Interviewer: The target is the Gnk2-homologous domain of Arabidopsis thaliana plasmodesmata-located protein 6: DTFIYGGCSQEKYFPGSPYESNVNSLLTSFVSSASLYTYNNFTTNGISGDSSSVYGLYQCRGDLSSGSGDCARCVARAVSRLGSLCAMASGGALQLEGCFVKYDNTTF

The starting binder is a nanobody: EVQLVESGGGLVQPGRSLTLSCAASGFTVSTSWMGWYRQAPGKQRELVALISTDGTLYADSVKGRFTISRDNAKNSIYLQMNSLRPEDTALYYCAKSKPNFIFLDGESVDYWGQGTQVTVSS

Structure prediction before any mutation:
């Protein structure tokens, strides 16, 4: 699956922070959800709307069947490559030929 | 004045290794998004490897064989190319990209080097 583009926010999160846990949880949810749905969006919140909320989505091309696992494979690769490109960035986005993933600390 | 000077290209046999170097001046490599692109005959220029302030990214066709690295003291980046294949034959360019964005086709690149030729042939 061919890389098309990627980007990272300049803002970084602190290692060990609740935000880090929420980013990791949200990105794991992308991969799990992609086994069932070609698109989904997510919010991972802290208690009572603390500053650790993370927003994200993934989207597979319409011709990638979630039942065949193609969407999940694309999303898993995209999440992995985003982690390699955007270490500890508060937000990031990455487009492969078959899918797109994005997360940020503000709604979009 | 920003300058990027590539070196290290040449003719090599399949399976061999080469190291490309890019000496940068006019800006600081350690705080920049830097990459290697390549253009094979008849094809569009494409991203091979990126080193950002925080991470790296590789084209699928070279992952596991090529390694991008940075030497901040020499203000330079390198591309170690192992297990070379005829398909790696191309003109290789050092590039300075805009911060925080990278595109396969080089849309984000502000400055290009002149290129160094790599030819992998028997």
């Amino acid at each position: 699956d061919t890389f098309i583009y990627g980007g990272c926010s300049q803002e970084k999160y602190f290692p060990g922070s609740p935000y880090e846990s929420n980013v990791n949880s949200l990105l794991t949810s992308f991969v799990s959800s992609a086994s069932l749905y070609t698109y989904n969006n997510f919010t991972t919140n802290g208690i009572s709307g603390d500053s650790s909320s993370v927003y994200g989505l993934y989207q597979c091309r319409g011709d990638l069947s979630s039942g065949s696992g193609d969407c999940a494979r694309c999303v898993a690769r995209a999440v992995s490559r985003l982690g390699s490109l955007c270490a500890m960035a508060s937000g990031g986005a990455l487009q492969l030929e078959g899918c797109f993933v994005k997360y940020d600390n503000t709604t979009f | 004045e920003v300058q990027l000077v590539e070196s290290g290209g040449g003719l090599v046999q399949p399976g061999r290794s080469l190291t490309l170097s890019c000496a940068a001046s006019g800006f600081t490599v350690s705080t920049s998004w830097m990459g290697w692109y390549r253009q094979a005959p008849g094809k569009q220029r494409e991203l091979v490897a990126l080193i950002s302030t925080d991470g790296t990214l590789y084209a699928d066709s070279v992952k596991g064989r090529f390694t991008i690295s940075r030497d901040n003291a020499k203000n330079s980046i390198y591309l170690q190319m192992n297990s070379l294949r005829p398909e790696d034959t191309a003109l290789y360019y050092c590039a300075k990209s805009k911060p925080n964005f990278i595109f396969l086709d080089g849309e984000s690149v502000d400055y290009w080097g002149q290129g160094t030729q790599v030819t992998v042939s028997s």

Where do they meet?

Designer: All structures and binding outcomes here are computed, not measured. Numbering runs sequentially along each chain, without an antibody scheme. In the binder's CDR3 loop, N100, I102 and L104 make backbone hydrogen bonds to a target strand at C8, G6 and I4. Binder L47, L57, I102 and L104 gather around target F3, and W33 in CDR1 rests on target C8 and L85. CDR2 meets the target helix at R81, S84 and L85, while binder D60 forms salt bridges with target R77 and R81.

Interviewer: The first step is D54Y/L57M/I102S. Binder D54 has a salt bridge to target K12, and L57 and I102 both touch target F3. Is this predicted to improve on the start?

Designer: No, it is a large step backward, with no reliable pose. Polar serine may suit the target's F3 ring poorly, but the swaps cannot be judged separately.

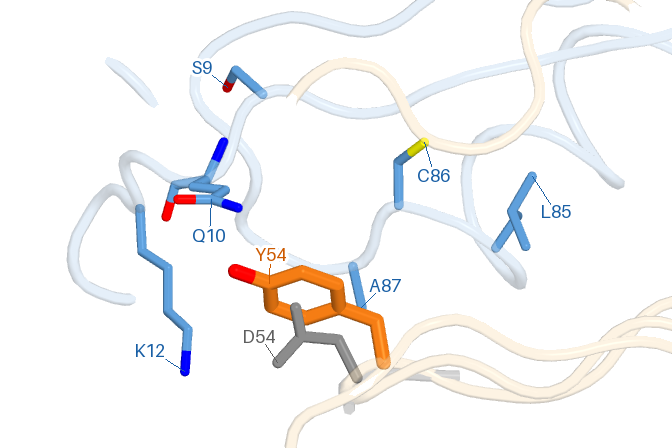
D54Y near target K12, L85 and A87, with the old side chain gray, the new one orange and target residues blue. In every panel, a dashed line is a polar contact in that particular model; the text goes by what most predictions agree on, which may be fewer bonds.

Interviewer: Binder F101 only grazes target G6 and G7. Tell me plainly whether F101W helps or harms binding.

Designer: It harms predicted binding severely, and the binder's placement becomes uncertain. The larger ring may be hard to fit in this version of the loop.

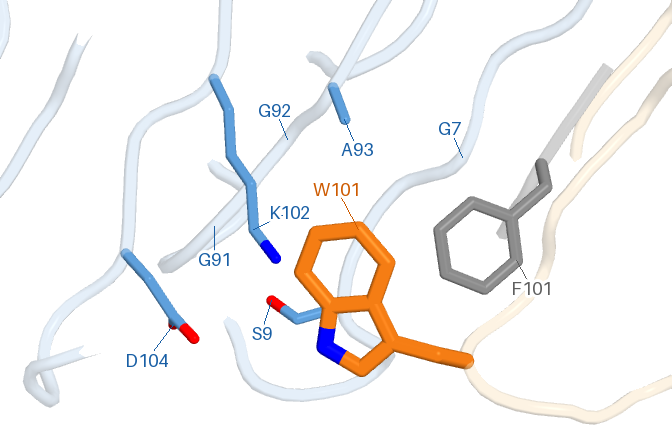
F101W near target G7, S9 and G92, with the earlier binder overlaid on the new pose.

Interviewer: Binder N100 hydrogen-bonds to target C8 and Q10. Does N100S enhance binding?

Designer: No, predicted binding is about the same, so the start remains the current lead. Serine keeps the backbone pairing with target C8 and a bond to Q10, but loses the side-chain bond to C8, which therefore seems dispensable.

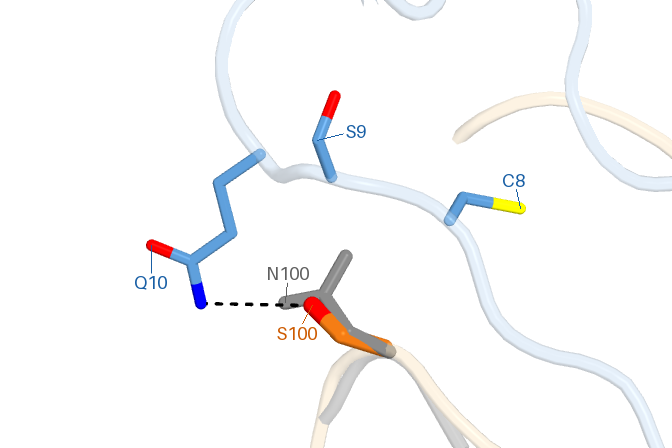
N100S beside target C8, S9 and Q10.

Interviewer: Binder D54 pairs with target K12, I102 touches target F3, and L104 touches target F3 and I4. How does D54Q/I102Q/L104R alter the interaction?

Designer: The predicted interaction is greatly diminished, and no dependable pose emerges. Polar side chains probably cover target F3 badly, although the removed acid could also contribute.

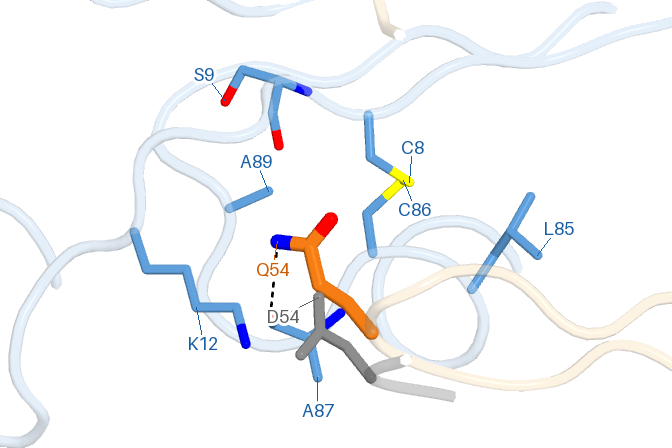
D54Q near target K12, L85 and A87.

Interviewer: Binder F101 skims target G6 and G7, I102 sits against target F3, and F103 against target Y5. Would F101W/I102V/F103R bind any differently from the current lead?

Designer: Yes, it is predicted to bind more strongly, and it becomes the current lead. V102 keeps the contact with target F3 and the backbone bond to G6, while W101 and R103 only brush the strand. These contacts don't explain the gain. Since F101W alone fares so badly, its effect apparently depends on its neighbors, but neither of them can take individual credit.

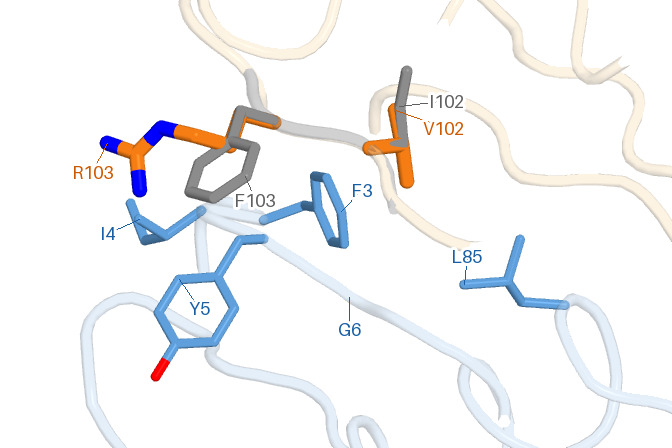
I102V/F103R beside target F3, Y5 and G6.

Interviewer: Binder S97 has no lasting target contact, N100 pairs with target C8, and R103 lightly touches target F3 to Y5. Is S97I/N100K/R103S predicted to be an improvement?

Designer: No, it is a major setback. K100 keeps the backbone pairing and leans on target Q10, while I97 and S103 make little or no contact. Elsewhere, hydrogen bonds from binder S52 to target L85 and from binder T56 to target S84 disappear. The swaps may together shift CDR2 on the helix.

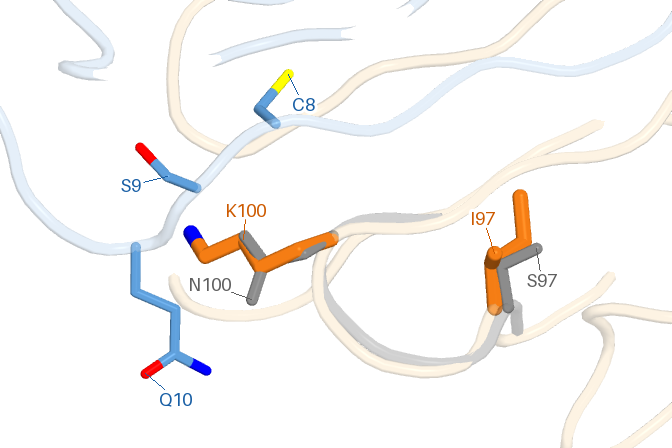
S97I/N100K with target C8, S9 and Q10.

Interviewer: D54G removes the binder's salt bridge to target K12. Does that help or harm?

Designer: Neither, really, in the prediction, and the swap isn't kept. Glycine hardly reaches the target, but binder L57 and V102 gain contact with target L85, and W101 with target G7. Either the salt bridge contributes little or that packing compensates.

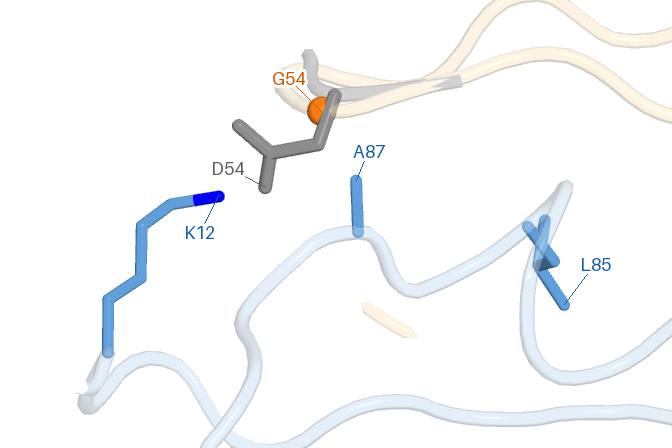
D54G near target K12, L85 and A87.

Interviewer: Binder W101 makes only glancing contact with target G6 and G7. Does W101N enhance binding?

Designer: No, it reduces predicted binding, even though asparagine settles against target Y5 and binder L57 reaches target L85. A small polar side chain may offer less useful surface than an aromatic ring here.

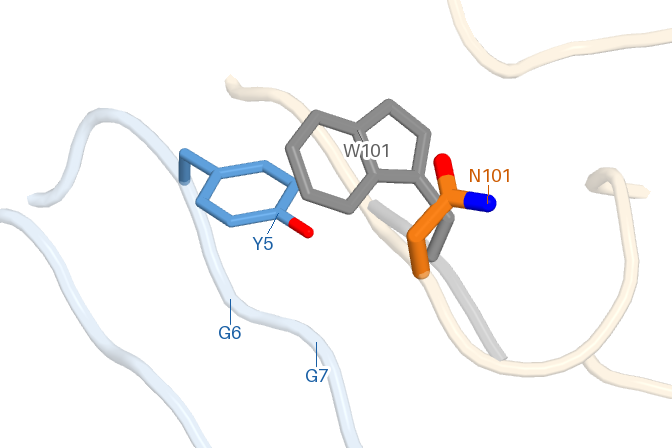
W101N beside target Y5, G6 and G7.

Interviewer: Binder L104 lies against target F3 and I4, with a backbone bond to I4. State how L104Y alters the interaction.

Designer: The modelled interaction is slightly enhanced, making this the current lead. Tyrosine keeps the same partners and the backbone bond. Its broader ring may cover that hydrophobic patch a little better.

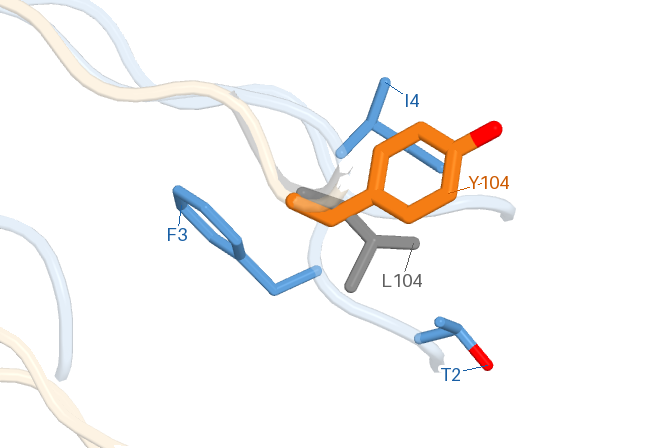
L104Y beside target T2, F3 and I4.

Interviewer: Would W101F, replacing the tryptophan that skims target G6 and G7, leave the binder binding any differently?

Designer: Yes, slightly more strongly by prediction, so the current lead returns to F101. The ring now rests on target Y5. Asparagine also reaches Y5 and fares worse than tryptophan, so the benefit plausibly comes from meeting it with a compact, nonpolar ring.

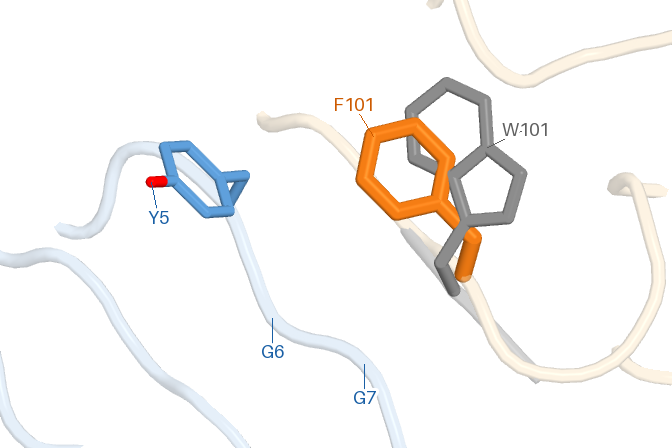
W101F beside target Y5, G6 and G7.

Interviewer: Binder D54 now contacts target K12 and A87, and both F101 and R103 lie on target Y5. Is D54V/F101W/R103I predicted to be an improvement?

Designer: No, it falls far behind, without a trustworthy pose. Changing both partners of target Y5 may unsettle the loop, but no single swap can be blamed.

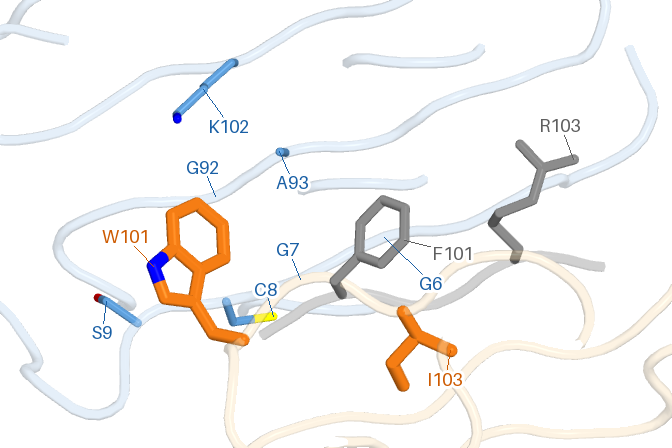
F101W/R103I near target G6, G7 and C8, with the earlier binder overlaid on the new pose.

Interviewer: D54L/F101Y/V102Y changes binder residues that touch target K12, Y5 and F3, respectively. Does it help or harm?

Designer: It does great harm to predicted binding, and the binder docks differently. L54 lies among target E11, Y13 and Y19, Y102 meets target F14, and Y101 has no stable partner. Tyrosine may be too bulky for position 102 in the original pose, though this step doesn't isolate it.

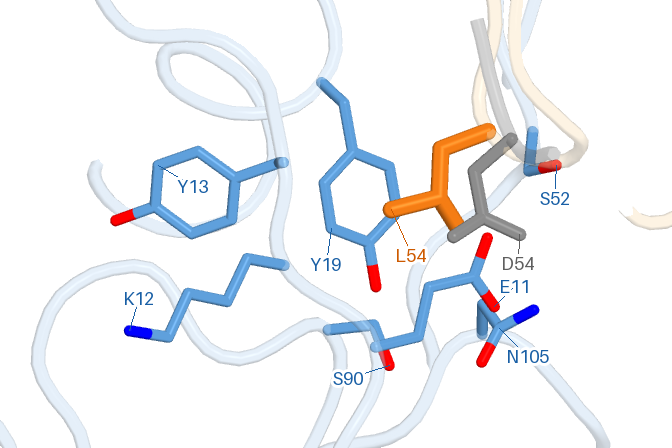
D54L near target E11, Y13 and Y19, with the earlier binder overlaid on the new pose.

Interviewer: Binder G55 just brushes target S84 and L85. Does G55Q enhance binding?

Designer: No, it sharply reduces predicted binding. Glutamine touches target S84 and A87, but binder S52 and T56 lose their hydrogen bonds to the helix, and L57 leaves target R81. Glycine probably allows a close approach or a backbone turn that glutamine cannot.

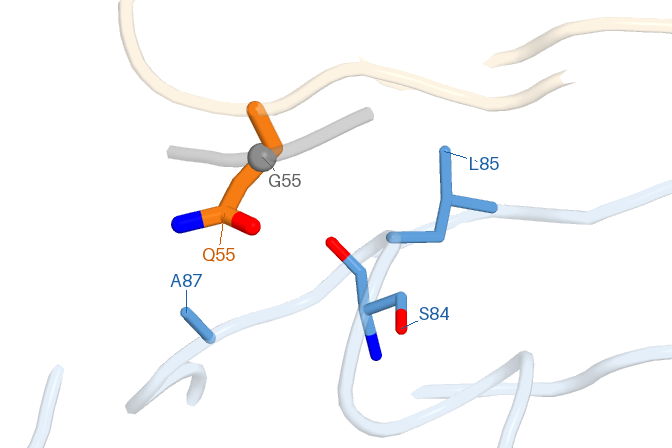
G55Q beside target S84, L85 and A87.

Interviewer: Binder N100 pairs with target C8, F101 touches target Y5, and Y104 covers target F3 and I4. How does N100S/F101W/Y104K alter the interaction?

Designer: The computed interaction is diminished. S100 and K104 keep their backbone bonds, and lysine lies along target T2, F3 and I4, but W101 gives up target Y5. Earlier, N100S is neutral and tryptophan trails phenylalanine, so F101W is a likely contributor. The share due to Y104K is unknown.

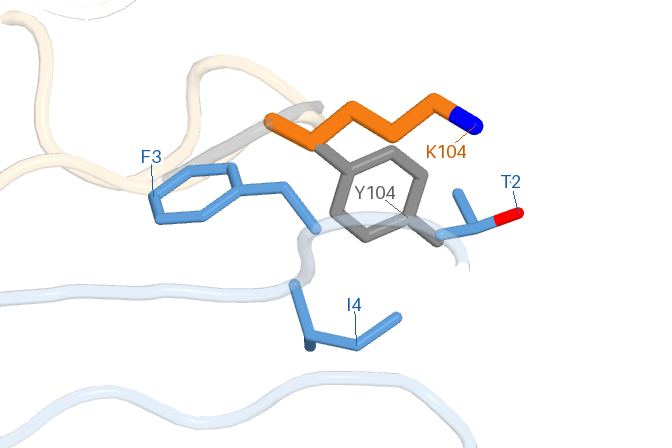
Y104K beside target T2, F3 and I4.

Interviewer: Binder W33 rests on target C8 and L85, T56 bonds to the backbone of target S84, and L57 touches target F3 and R81. Would W33L/T56N/L57M bind any differently?

Designer: Yes, it is expected to bind far more weakly, and it finds no convincing pose. Losing the large tryptophan may leave a gap between the target's strand and helix, but the CDR2 swaps could matter too.

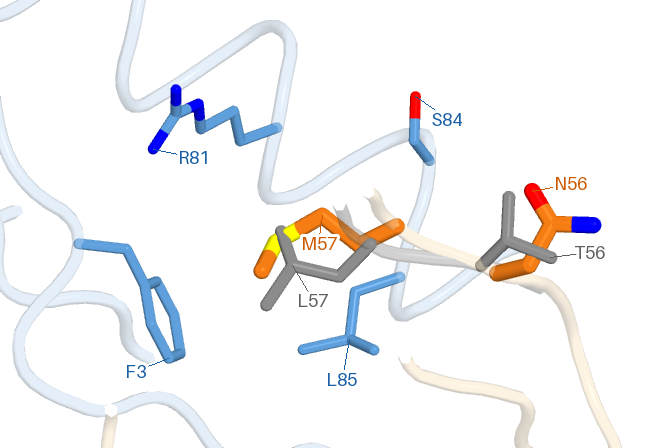
T56N/L57M near target F3, R81, S84 and L85.

Interviewer: Y104I removes the binder's ring from target F3 and I4. Is it predicted to be an improvement?

Designer: No, it is roughly equal, and tyrosine stays. Isoleucine touches the same residues and keeps the backbone bond to target I4, suggesting that an aromatic ring isn't essential.

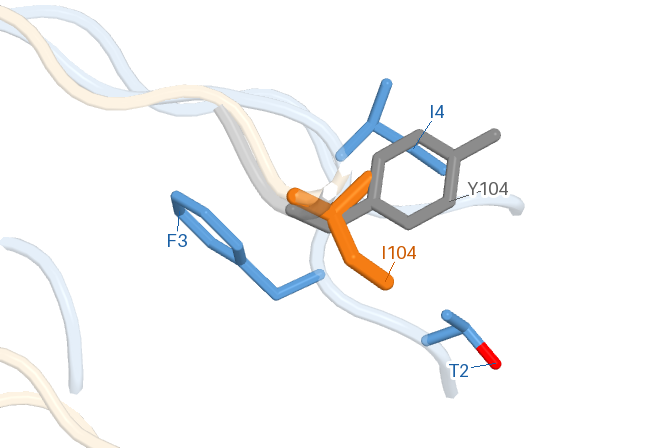
Y104I beside target T2, F3 and I4.

Interviewer: Y104W puts a larger ring where tyrosine meets target F3 and I4. Does that help or harm?

Designer: Neither, really, as modelled, so it isn't carried forward. Tryptophan preserves that packing and the backbone bond. The position seems to have room for extra bulk without rewarding it.

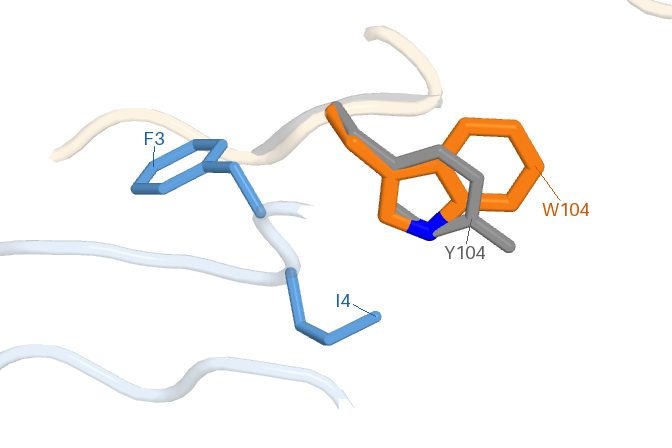
Y104W beside target F3 and I4.

Interviewer: Which design comes out best overall?

Designer: The one carrying I102V/F103R/L104Y, which has a confidently modelled interface and is predicted to bind far better than the start: EVQLVESGGGLVQPGRSLTLSCAASGFTVSTSWMGWYRQAPGKQRELVALISTDGTLYADSVKGRFTISRDNAKNSIYLQMNSLRPEDTALYYCAKSKPNFVRYDGESVDYWGQGTQVTVSS

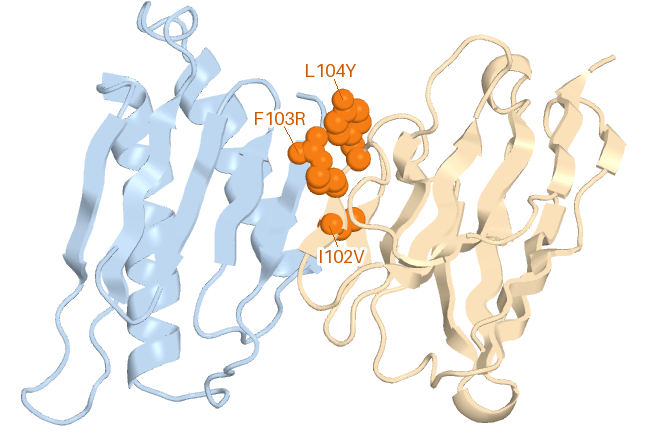
The whole final complex, with the target pale blue, the binder pale orange and side chains that differ from the start as orange spheres.

Interviewer: What does this target want from a binder?

Designer: The predictions favor a CDR3 that pairs its backbone with target I4, G6 and C8 and, with binder L47 and L57, surrounds target F3 with hydrophobic side chains. On the binder, that means compact valine at 102 and a sizeable hydrophobic residue at 104, where tyrosine, isoleucine and tryptophan are comparable. Asparagine or serine serves at 100. Phenylalanine is favored at 101, meeting target Y5 alongside binder R103, although R103 and V102 are supported only in combination.

At the target helix, the predictions favor keeping binder G55 and the hydrogen bonds from S52 and T56, whose loss accompanies large setbacks. The best design also keeps binder W33 on target C8 and L85, and D60 paired with target R81, whereas the salt bridge from binder D54 appears optional. They argue against glutamine at binder position 55, asparagine or tryptophan at 101 and, less certainly because those swaps come in groups, polar or bulky residues at 102.